The site on this DUF2442 domain-containing protein from Bacteroidota posed a mixed chemical problem. It set a loop of histidine, proline and tyrosine rings beside an acidic patch, whose charges would be costly to bury without partners. The binder was an antibody Fv. All structures and reported effects on binding came from computation rather than experiment.

Target: MGENTRAKDKGEKRKNHQKNVNLQVVTAKWIEGYKIQIGFNDVSQQLVDFGPYLATHSHPYIDPYKELDQFKTFHIDRGNLVWGEDWDMIFPTWKLHRGYL

Starting Fv: VH: EVQLQESGPSLVKPSQTLSLTCSVTGDSVSSESWSWIRKFPGNKLEYMGYIDYDGDTGYHPSLKSRISITRDTSKNQHYLQLSSVTTEDTATYYCANITLEYWGEGTLVTVSA VL: DIVLTQSPATLSVTPGDSVSLSCRASQSVRNFLHWYQQKSHESPRLLIKYVKKLDSGIPSRFSGSGSGTDFTLSINSVETEDFGMYFCQQIKGDIYTFGGGTKLEIK

Co-folded model of the target and the binder:
């Protein structure tokens, strides 16, 4: 049951030695639909729309979060925007930072 | 409604490669994520693997050295190749979408000399 | 591998009976557990997703319950079209696995 085989691997979390490992999510606020306003430790902000990703991807860990009430249960854990207690769905912080997945 | 149909040989000799095609048709064929499942004699089901929207694959560990799942989205088809087959690979093979909501009719493949 | 053990292996009933089929996982699968029906010479049919969410078109006499390691599929007032095989499947682990099945047959 490693993290490599769950939805978070499908949610674009990947190790890359070129990424800024200090980049962290520090705030996240649901706005509307599948859009979240995300603030980072470099003081930048992004409004990220998860709708297109969810509409085109299907995985057992991702599919529950297509229901809006479940989508809104995201939280910040150790500088990452995550869904689920086992990090069912997660996205690489650098993709969130660029503003699109 | 989405329909899936397996096609390919019904008899394959040991040591050969089993190749199957899944053709997808229907009202809305927008998914690009697919699975292969097989049912052995005796009603045992085995999830063989998937190909997701991004083209990443995941395979059953016991099959990893000899399985390949690929797709051609322009034809609405995806493919299973299983190399070096033995009689233990005799099964009914099903294609399905990745969440297993839609299944093909299945095709019996017998591996025999 | 997460092993799913289904019991009983065979359940013989008369139409109208209410029944429960058991699926036990070797380790927690949370709510990542589905149920399928397969009749003779047919493809598997998804019945229930994520323990208790009925798939589209599935009659309300089917229901599911449980969590973690112990799961139950219930059929209230079995109908003649319900006879066949029932499989549970877990989708929590790296490799999805199916239970060995329960055969529901007419007494």
């Amino acid at each position: 049951m490693g993290e490599n085989t769950r939805a978070k691997d499908k949610g674009e979390k990947r190790k890359n030695h070129q990424k800024n490992v200090n980049l962290q999510v520090v705030t996240a606020k649901w706005i509307e639909g599948y859009k979240i306003q995300i603030g980072f430790n470099d003081v930048s902000q992004q409004l990220v729309d998860f709708g297109p990703y969810l509409a085109t991807h299907s995985h057992p860990y991702i599919d529950p979060y297509k229901e809006l009430d479940q989508f809104k249960t995201f939280h910040i854990d150790r500088g990452n925007l995550v869904w689920g207690e086992d990090w069912d769905m997660i996205f690489p912080t650098w993709k969130l930072h660029r503003g699109y997945l | 409604e989405v329909q899936l149909q397996e096609s390919g040989p019904s008899l394959v000799k040991p040591s050969q490669t089993l190749s199957l095609t899944c053709s997808v048709t229907g009202d809305s064929v927008s998914s690009e994520s697919w699975s292969w499942i097989r049912k052995f004699p005796g009603n045992k089901l085995e999830y063989m693997g998937y190909i997701d929207y991004d083209g990443d694959t995941g395979y059953h560990p016991s099959l990893k050295s000899r399985i390949s799942i690929t797709r051609d989205t322009s034809k609405n088809q995806h493919y299973l190749q299983l190399s070096s087959v033995t009689t233990e690979d005799t099964a009914t093979y099903y294609c399905a979408n990745i969440t297993l909501e839609y299944w093909g009719e299945g095709t019996l493949v017998t591996v025999s000399a | 591998d997460i092993v799913l053990t289904q019991s009983p292996a065979t359940l013989s009933v008369t139409p109208g009976d209410s029944v429960s089929l058991s699926c036990r996982a070797s380790q927690s699968v949370r709510n990542f557990l589905h149920w399928y029906q397969q009749k003779s010479h047919e493809s598997p049919r998804l019945l229930i997703k994520y323990v208790k969410k009925l798939d589209s078109g599935i009659p309300s006499r089917f229901s599911g319950s449980g969590s973690g390691t112990d799961f139950t599929l219930s059929i209230n007032s079995v109908e003649t079209e319900d006879f066949g095989m029932y499989f549970c499947q877990q989708i929590k682990g790296d490799i999805y696995t199916f239970g060995g099945g329960t055969k529901l047959e007419i007494k």

Numbering is sequential along each chain. Binder residues are marked VH or VL, and unmarked residues belong to the target. Each variant was built on and compared with the baseline, the best design up to that point.

## Variant 1

VL p.Tyr50Asp + p.Lys53Arg + p.Asp94Gln had a strongly negative predicted effect. VL Tyr50 had hydrogen-bonded to the Pro60 backbone and rested on Pro64, VL Lys53 had paired with Glu67, and VL Asp94 had no steady partner. No reliable pose emerged, but a short carboxylate seemed a poor substitute for a ring against proline.

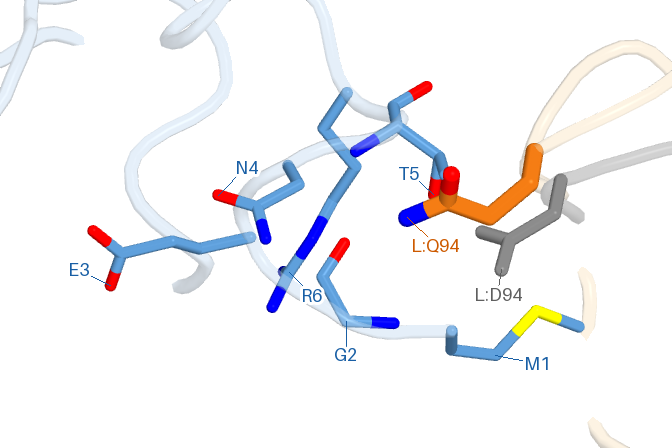
VL p.Asp94Gln overlaid on the baseline pose near Met1 to Arg6, with the old side chain gray, the new one orange and target residues blue. Throughout, dashed lines are the polar contacts of just the one model drawn; a bond that most other predictions lack is treated as absent in the text.

## Variant 2

For VH p.Ser31Trp + p.Tyr53Asp, the predicted effect was negative. VH Ser31 had made no steady contact, while VH Tyr53 had leaned on His57. The new pose was too uncertain to explain the decline.

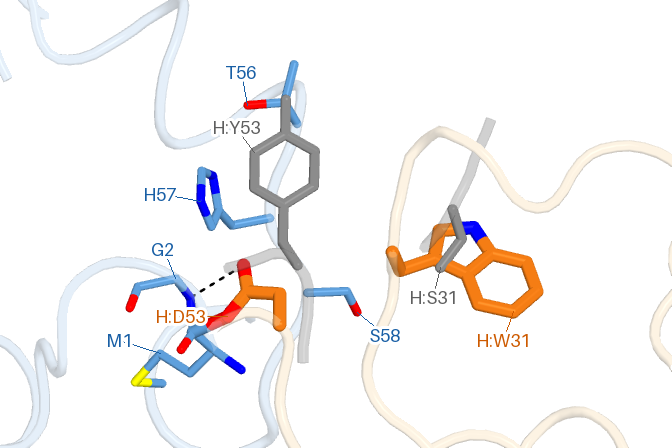
VH p.Ser31Trp + p.Tyr53Asp near Thr56, His57 and Ser58.

## Variant 3

VH p.Asp54Tyr + VL p.Phe32Leu was strongly negative in predicted effect and left the pose unresolved. VH Asp54 had only grazed His57, whereas VL Phe32 had lain against Tyr61. Losing that aromatic pairing may have mattered, as may the added VH bulk.

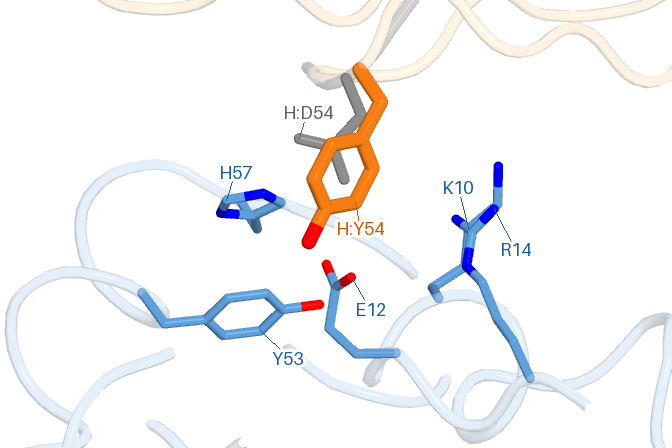
VH p.Asp54Tyr overlaid on the baseline pose near Lys10, Arg14 and His57.

## Variant 4

The predicted effect of VH p.Tyr50Ser + VL p.Phe32Tyr + p.Tyr50Ile was strongly negative, with no dependable pose. VH Tyr50 had lacked a steady partner. The VL mutations added a hydroxyl to the ring beside Tyr61 and removed the tyrosine serving Pro60 and Pro64; either could have been costly.

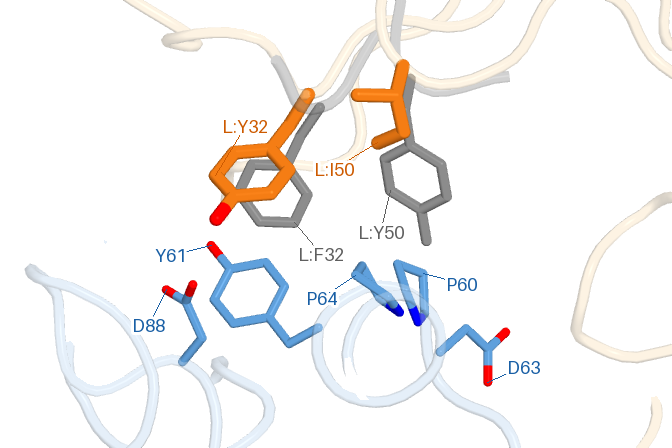
VL p.Phe32Tyr + p.Tyr50Ile overlaid on the baseline pose near Pro60, Tyr61 and Pro64.

## Variant 5

VH p.Val29Gln + VL p.Lys92Arg had a positive predicted effect and became the baseline. VL Lys92 had bonded to Tyr61 through its backbone; the arginine formed salt bridges with Glu85 and Asp86. Its broad guanidinium group plausibly suited the clustered carboxylates, although it was not tested alone. VH position 29 had no steady contact before or after.

The pose shifted, bringing VL Arg30 against Glu85 while parting VH Asp52 from Lys10 and loosening VL Tyr96 from Pro60.

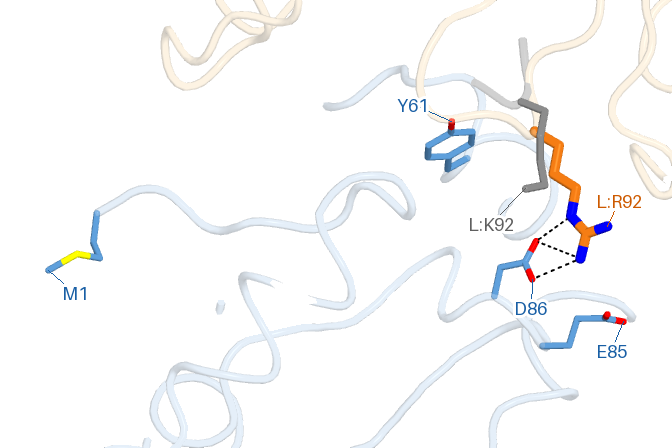
VL p.Lys92Arg near Tyr61, Glu85 and Asp86.

## Variant 6

With VH p.Ile98Pro + p.Thr99Val + VL p.Tyr50Phe, the predicted effect was strongly negative. Both VH residues had pressed against His59 and Pro60, and VL Tyr50 had bonded to the Pro60 backbone. No pose was reliable, but the mutations removed hydroxyls and constrained CDR-H3 with proline, any of which could have hurt.

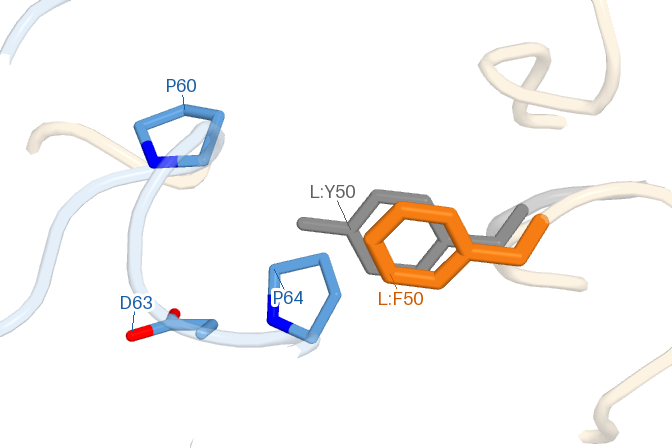
VL p.Tyr50Phe overlaid on the baseline pose near Pro60, Asp63 and Pro64.

## Variant 7

VH p.Thr99Asn + VL p.Ile91Phe gave a positive predicted effect, and both were carried forward. Where VH Thr99 had only packed, the asparagine hydrogen-bonded to Ser58 and Asp63 while still touching His59. VL Ile91 had packed on Pro60 and bonded to Tyr61 through its backbone; the phenylalanine lay against both rings. As the pose shifted, VL Tyr50 also settled on Pro60. An amide for the polar groups and an aromatic face for the rings probably fitted well, though their shares were inseparable.

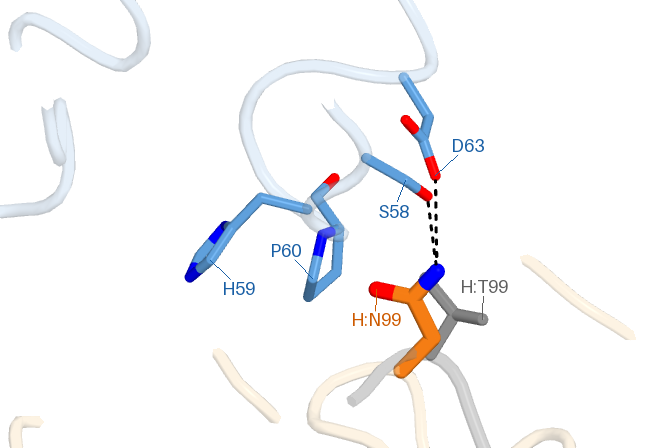
VH p.Thr99Asn near Ser58, His59, Pro60 and Asp63.

## Variant 8

A strongly negative predicted effect followed VL p.Arg30Tyr + p.Gly93Asp + p.Tyr96Ala, and the pose was uncertain. VL Arg30 had formed salt bridges with Asp86 and Asp88, the VL Gly93 backbone had bonded to Arg6, and VL Tyr96 had brushed His59 and Pro60. Removing a cation and adding an acid likely worked against the acidic patch.

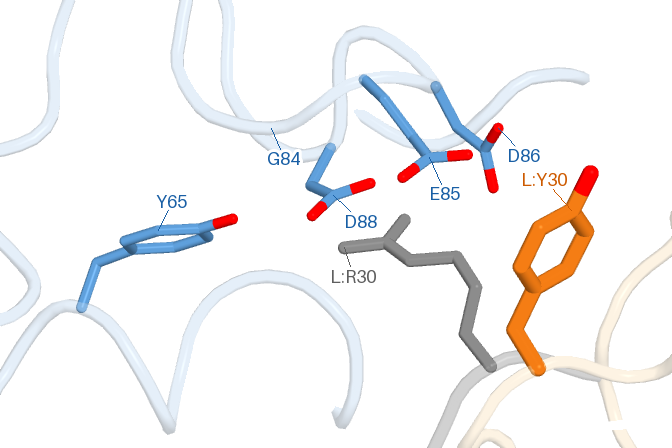
VL p.Arg30Tyr overlaid on the baseline pose near Glu85, Asp86 and Asp88.

## Variant 9

VH p.Ser31Trp + p.Asp54Ser was essentially neutral in predicted effect and was not kept. VH Trp31 reached Thr56 and His57, where serine had made no steady contact. VH position 54 traded a glancing touch on Glu3 for one on Lys8, which VH Tyr53 also met in the shifted pose. Why the added packing brought no gain was unclear.

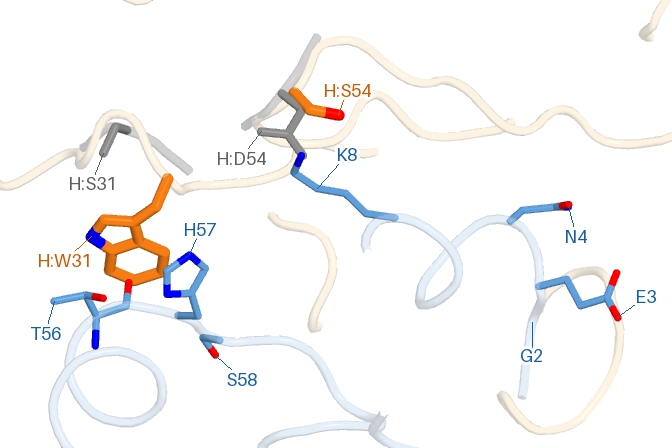
VH p.Ser31Trp + p.Asp54Ser near Glu3, Lys8, Thr56 and His57.

## Variant 10

For VH p.Asn99His + VL p.Arg92Phe, the predicted effect was strongly negative, without a trustworthy pose. The mutations removed the amide bonded to Ser58 and Asp63 and the cation paired with Glu85 and Asp86. Phenylalanine could not balance those acids, and histidine may have misplaced its hydrogen-bonding atoms.

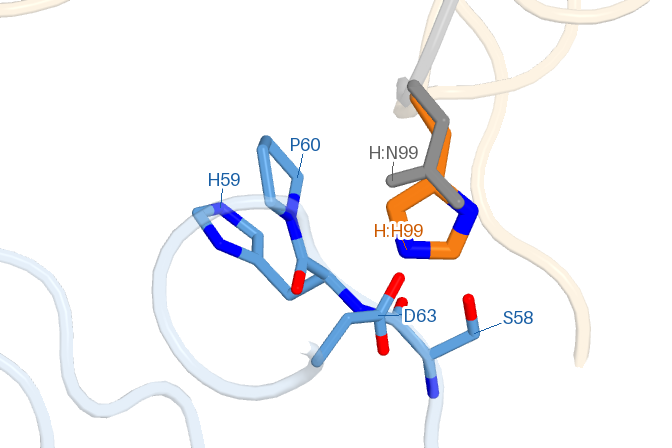
VH p.Asn99His overlaid on the baseline pose near Ser58, His59 and Asp63.

## Variant 11

VL p.Tyr50Gly + p.Arg92Gln also had a strongly negative predicted effect, and its placement was doubtful. Glycine left no side chain to cover Pro60 and Pro64. Glutamine could still donate hydrogen bonds but lacked the charge that had matched Glu85 and Asp86.

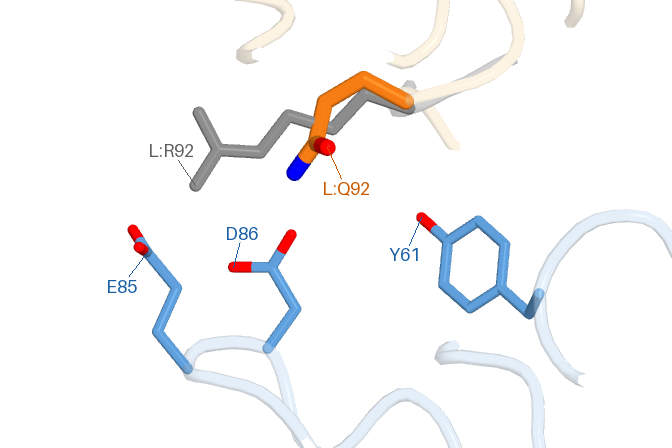
VL p.Arg92Gln overlaid on the baseline pose near Tyr61, Glu85 and Asp86.

## Variant 12

The predicted effect of VH p.Asp54Ser + p.Asn99Tyr was strongly negative. VH Tyr99 bonded to the Ser58 and His59 backbone and packed from Ser58 to Pro60, but lacked the asparagine's bond to Asp63. The pose moved, VH Ile98 left His59, and VH Ser54 had no steady partner. Since that serine had appeared in neutral variant 9, the bulky tyrosine was the likelier cause.

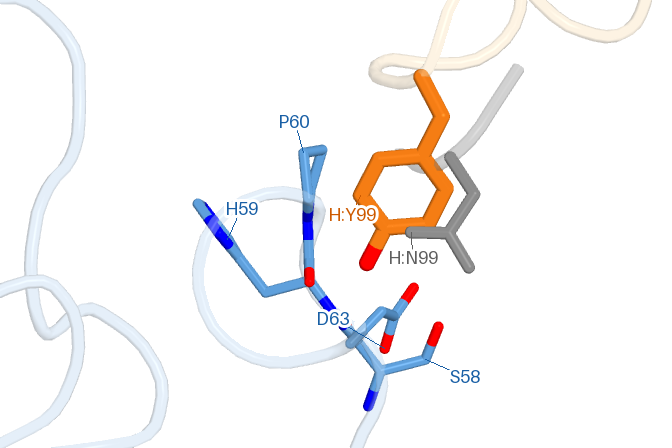
VH p.Asn99Tyr near Ser58, His59, Pro60 and Asp63.

## Variant 13

VH p.Tyr53Lys + VL p.Arg30Lys + p.Phe91Leu produced a strongly negative predicted effect and no credible pose. VH Tyr53 had touched Gly2 and His57, and VL Phe91 had covered Pro60 and Tyr61; both rings were lost. VL Lys30 kept its charge but may have spanned Asp86 and Asp88 less well than arginine.

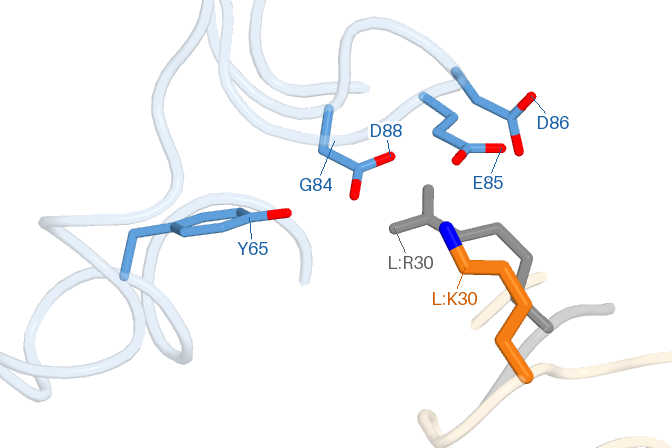
VL p.Arg30Lys near Glu85, Asp86 and Asp88.

## Variant 14

With VH p.Asp52Glu + VL p.Arg30Tyr, the predicted effect was strongly negative and the pose unresolved. VH Asp52 had no steady contact by then, so suspicion fell mainly on losing the VL Arg30 salt bridges to Asp86 and Asp88.

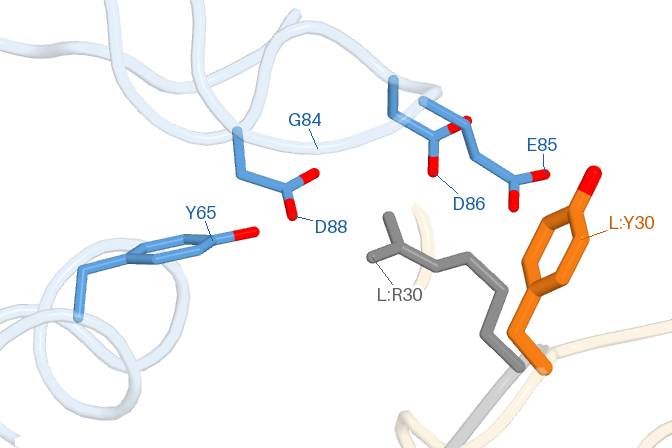
VL p.Arg30Tyr overlaid on the baseline pose beside Gly84 to Asp86 and Asp88.

## Variant 15

VH p.Ser31Trp + p.Tyr53Asp + VL p.Gly93Thr had a positive predicted effect and became the baseline. Unlike the serine, VH Trp31 lay along Thr56, His57 and Ser58, and it bonded to the Thr56 backbone. VH Asp53 gave up the tyrosine's packing on Gly2 and His57 and merely grazed Glu3. The backbone at VL position 93 switched partners from Arg6 to Tyr61. In the shifted pose, the VL Asp94 backbone also bonded to Tyr61, VL Phe32 reached Asp88, and VH Asn99 stopped packing on His59.

The same VH pair had been negative in variant 2, so the gain apparently depended on VL Thr93, the intervening mutations, or both.

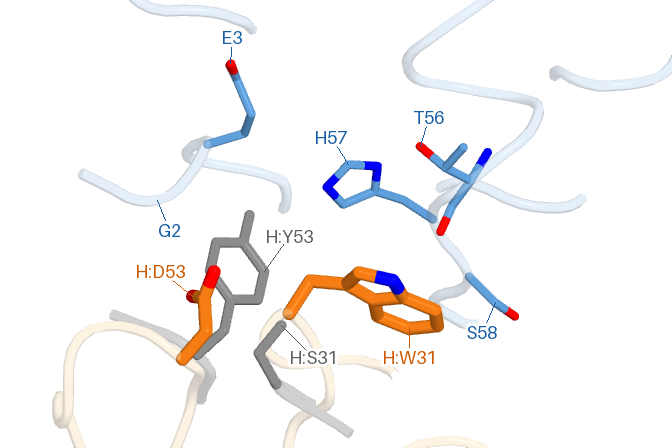
VH p.Ser31Trp + p.Tyr53Asp near Glu3, Thr56, His57 and Ser58, with the previous binder overlaid on the new pose.

## Variant 16

For VH p.Trp31Arg + VL p.Tyr50Val, the predicted effect was strongly negative, with no reliable pose. The mutations removed the indole lying along Thr56 to Ser58 and the phenol engaging Pro60 and Pro64. Each had combined packing with a hydrogen bond to the target backbone, which flexible arginine and small valine probably could not reproduce.

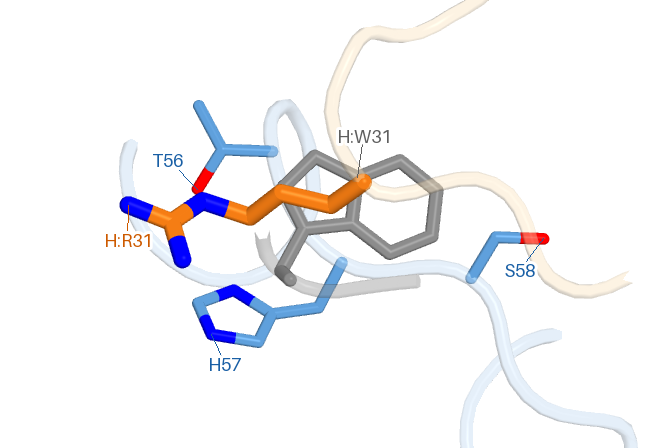
VH p.Trp31Arg near Thr56, His57 and Ser58.

## What the predictions favored

Variant 15 was the best design, with a confidently modelled interface and a strongly positive predicted effect relative to the start. It carried VH p.Val29Gln + p.Ser31Trp + p.Tyr53Asp + p.Thr99Asn and VL p.Ile91Phe + p.Lys92Arg + p.Gly93Thr.

Final Fv: VH: EVQLQESGPSLVKPSQTLSLTCSVTGDSQSWESWSWIRKFPGNKLEYMGYIDDDGDTGYHPSLKSRISITRDTSKNQHYLQLSSVTTEDTATYYCANINLEYWGEGTLVTVSA VL: DIVLTQSPATLSVTPGDSVSLSCRASQSVRNFLHWYQQKSHESPRLLIKYVKKLDSGIPSRFSGSGSGTDFTLSINSVETEDFGMYFCQQFRTDIYTFGGGTKLEIK

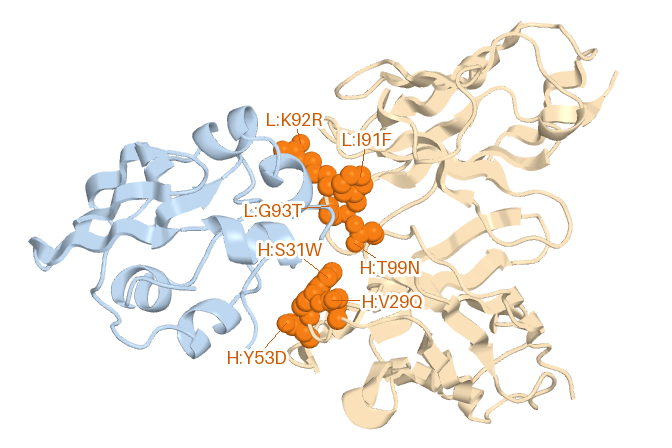
The final complex, with the target pale blue, the binder pale orange and side chains that differ from the start as orange spheres.

The predictions favored aromatic side chains around Pro60, Tyr61 and Pro64, supplied by VL Phe32, Tyr50 and Phe91, with the VL backbone from positions 91 to 94 bonding to Tyr61. They favored arginine at VL 30 and 92 against Glu85, Asp86 and Asp88, and a compact amide at VH 99 for Ser58 and Asp63. VH Ile98 covered His59, VL Asp94 paired with Lys10, and VH Trp31 covered Thr56 to Ser58, though it featured in a gain only in one context.

The changes to avoid, by these predictions, were replacing either arginine, putting a ring at VH 99, and altering VL Phe32, Tyr50 or Phe91, even conservatively. Because every variant combined mutations, these preferences remained inferences.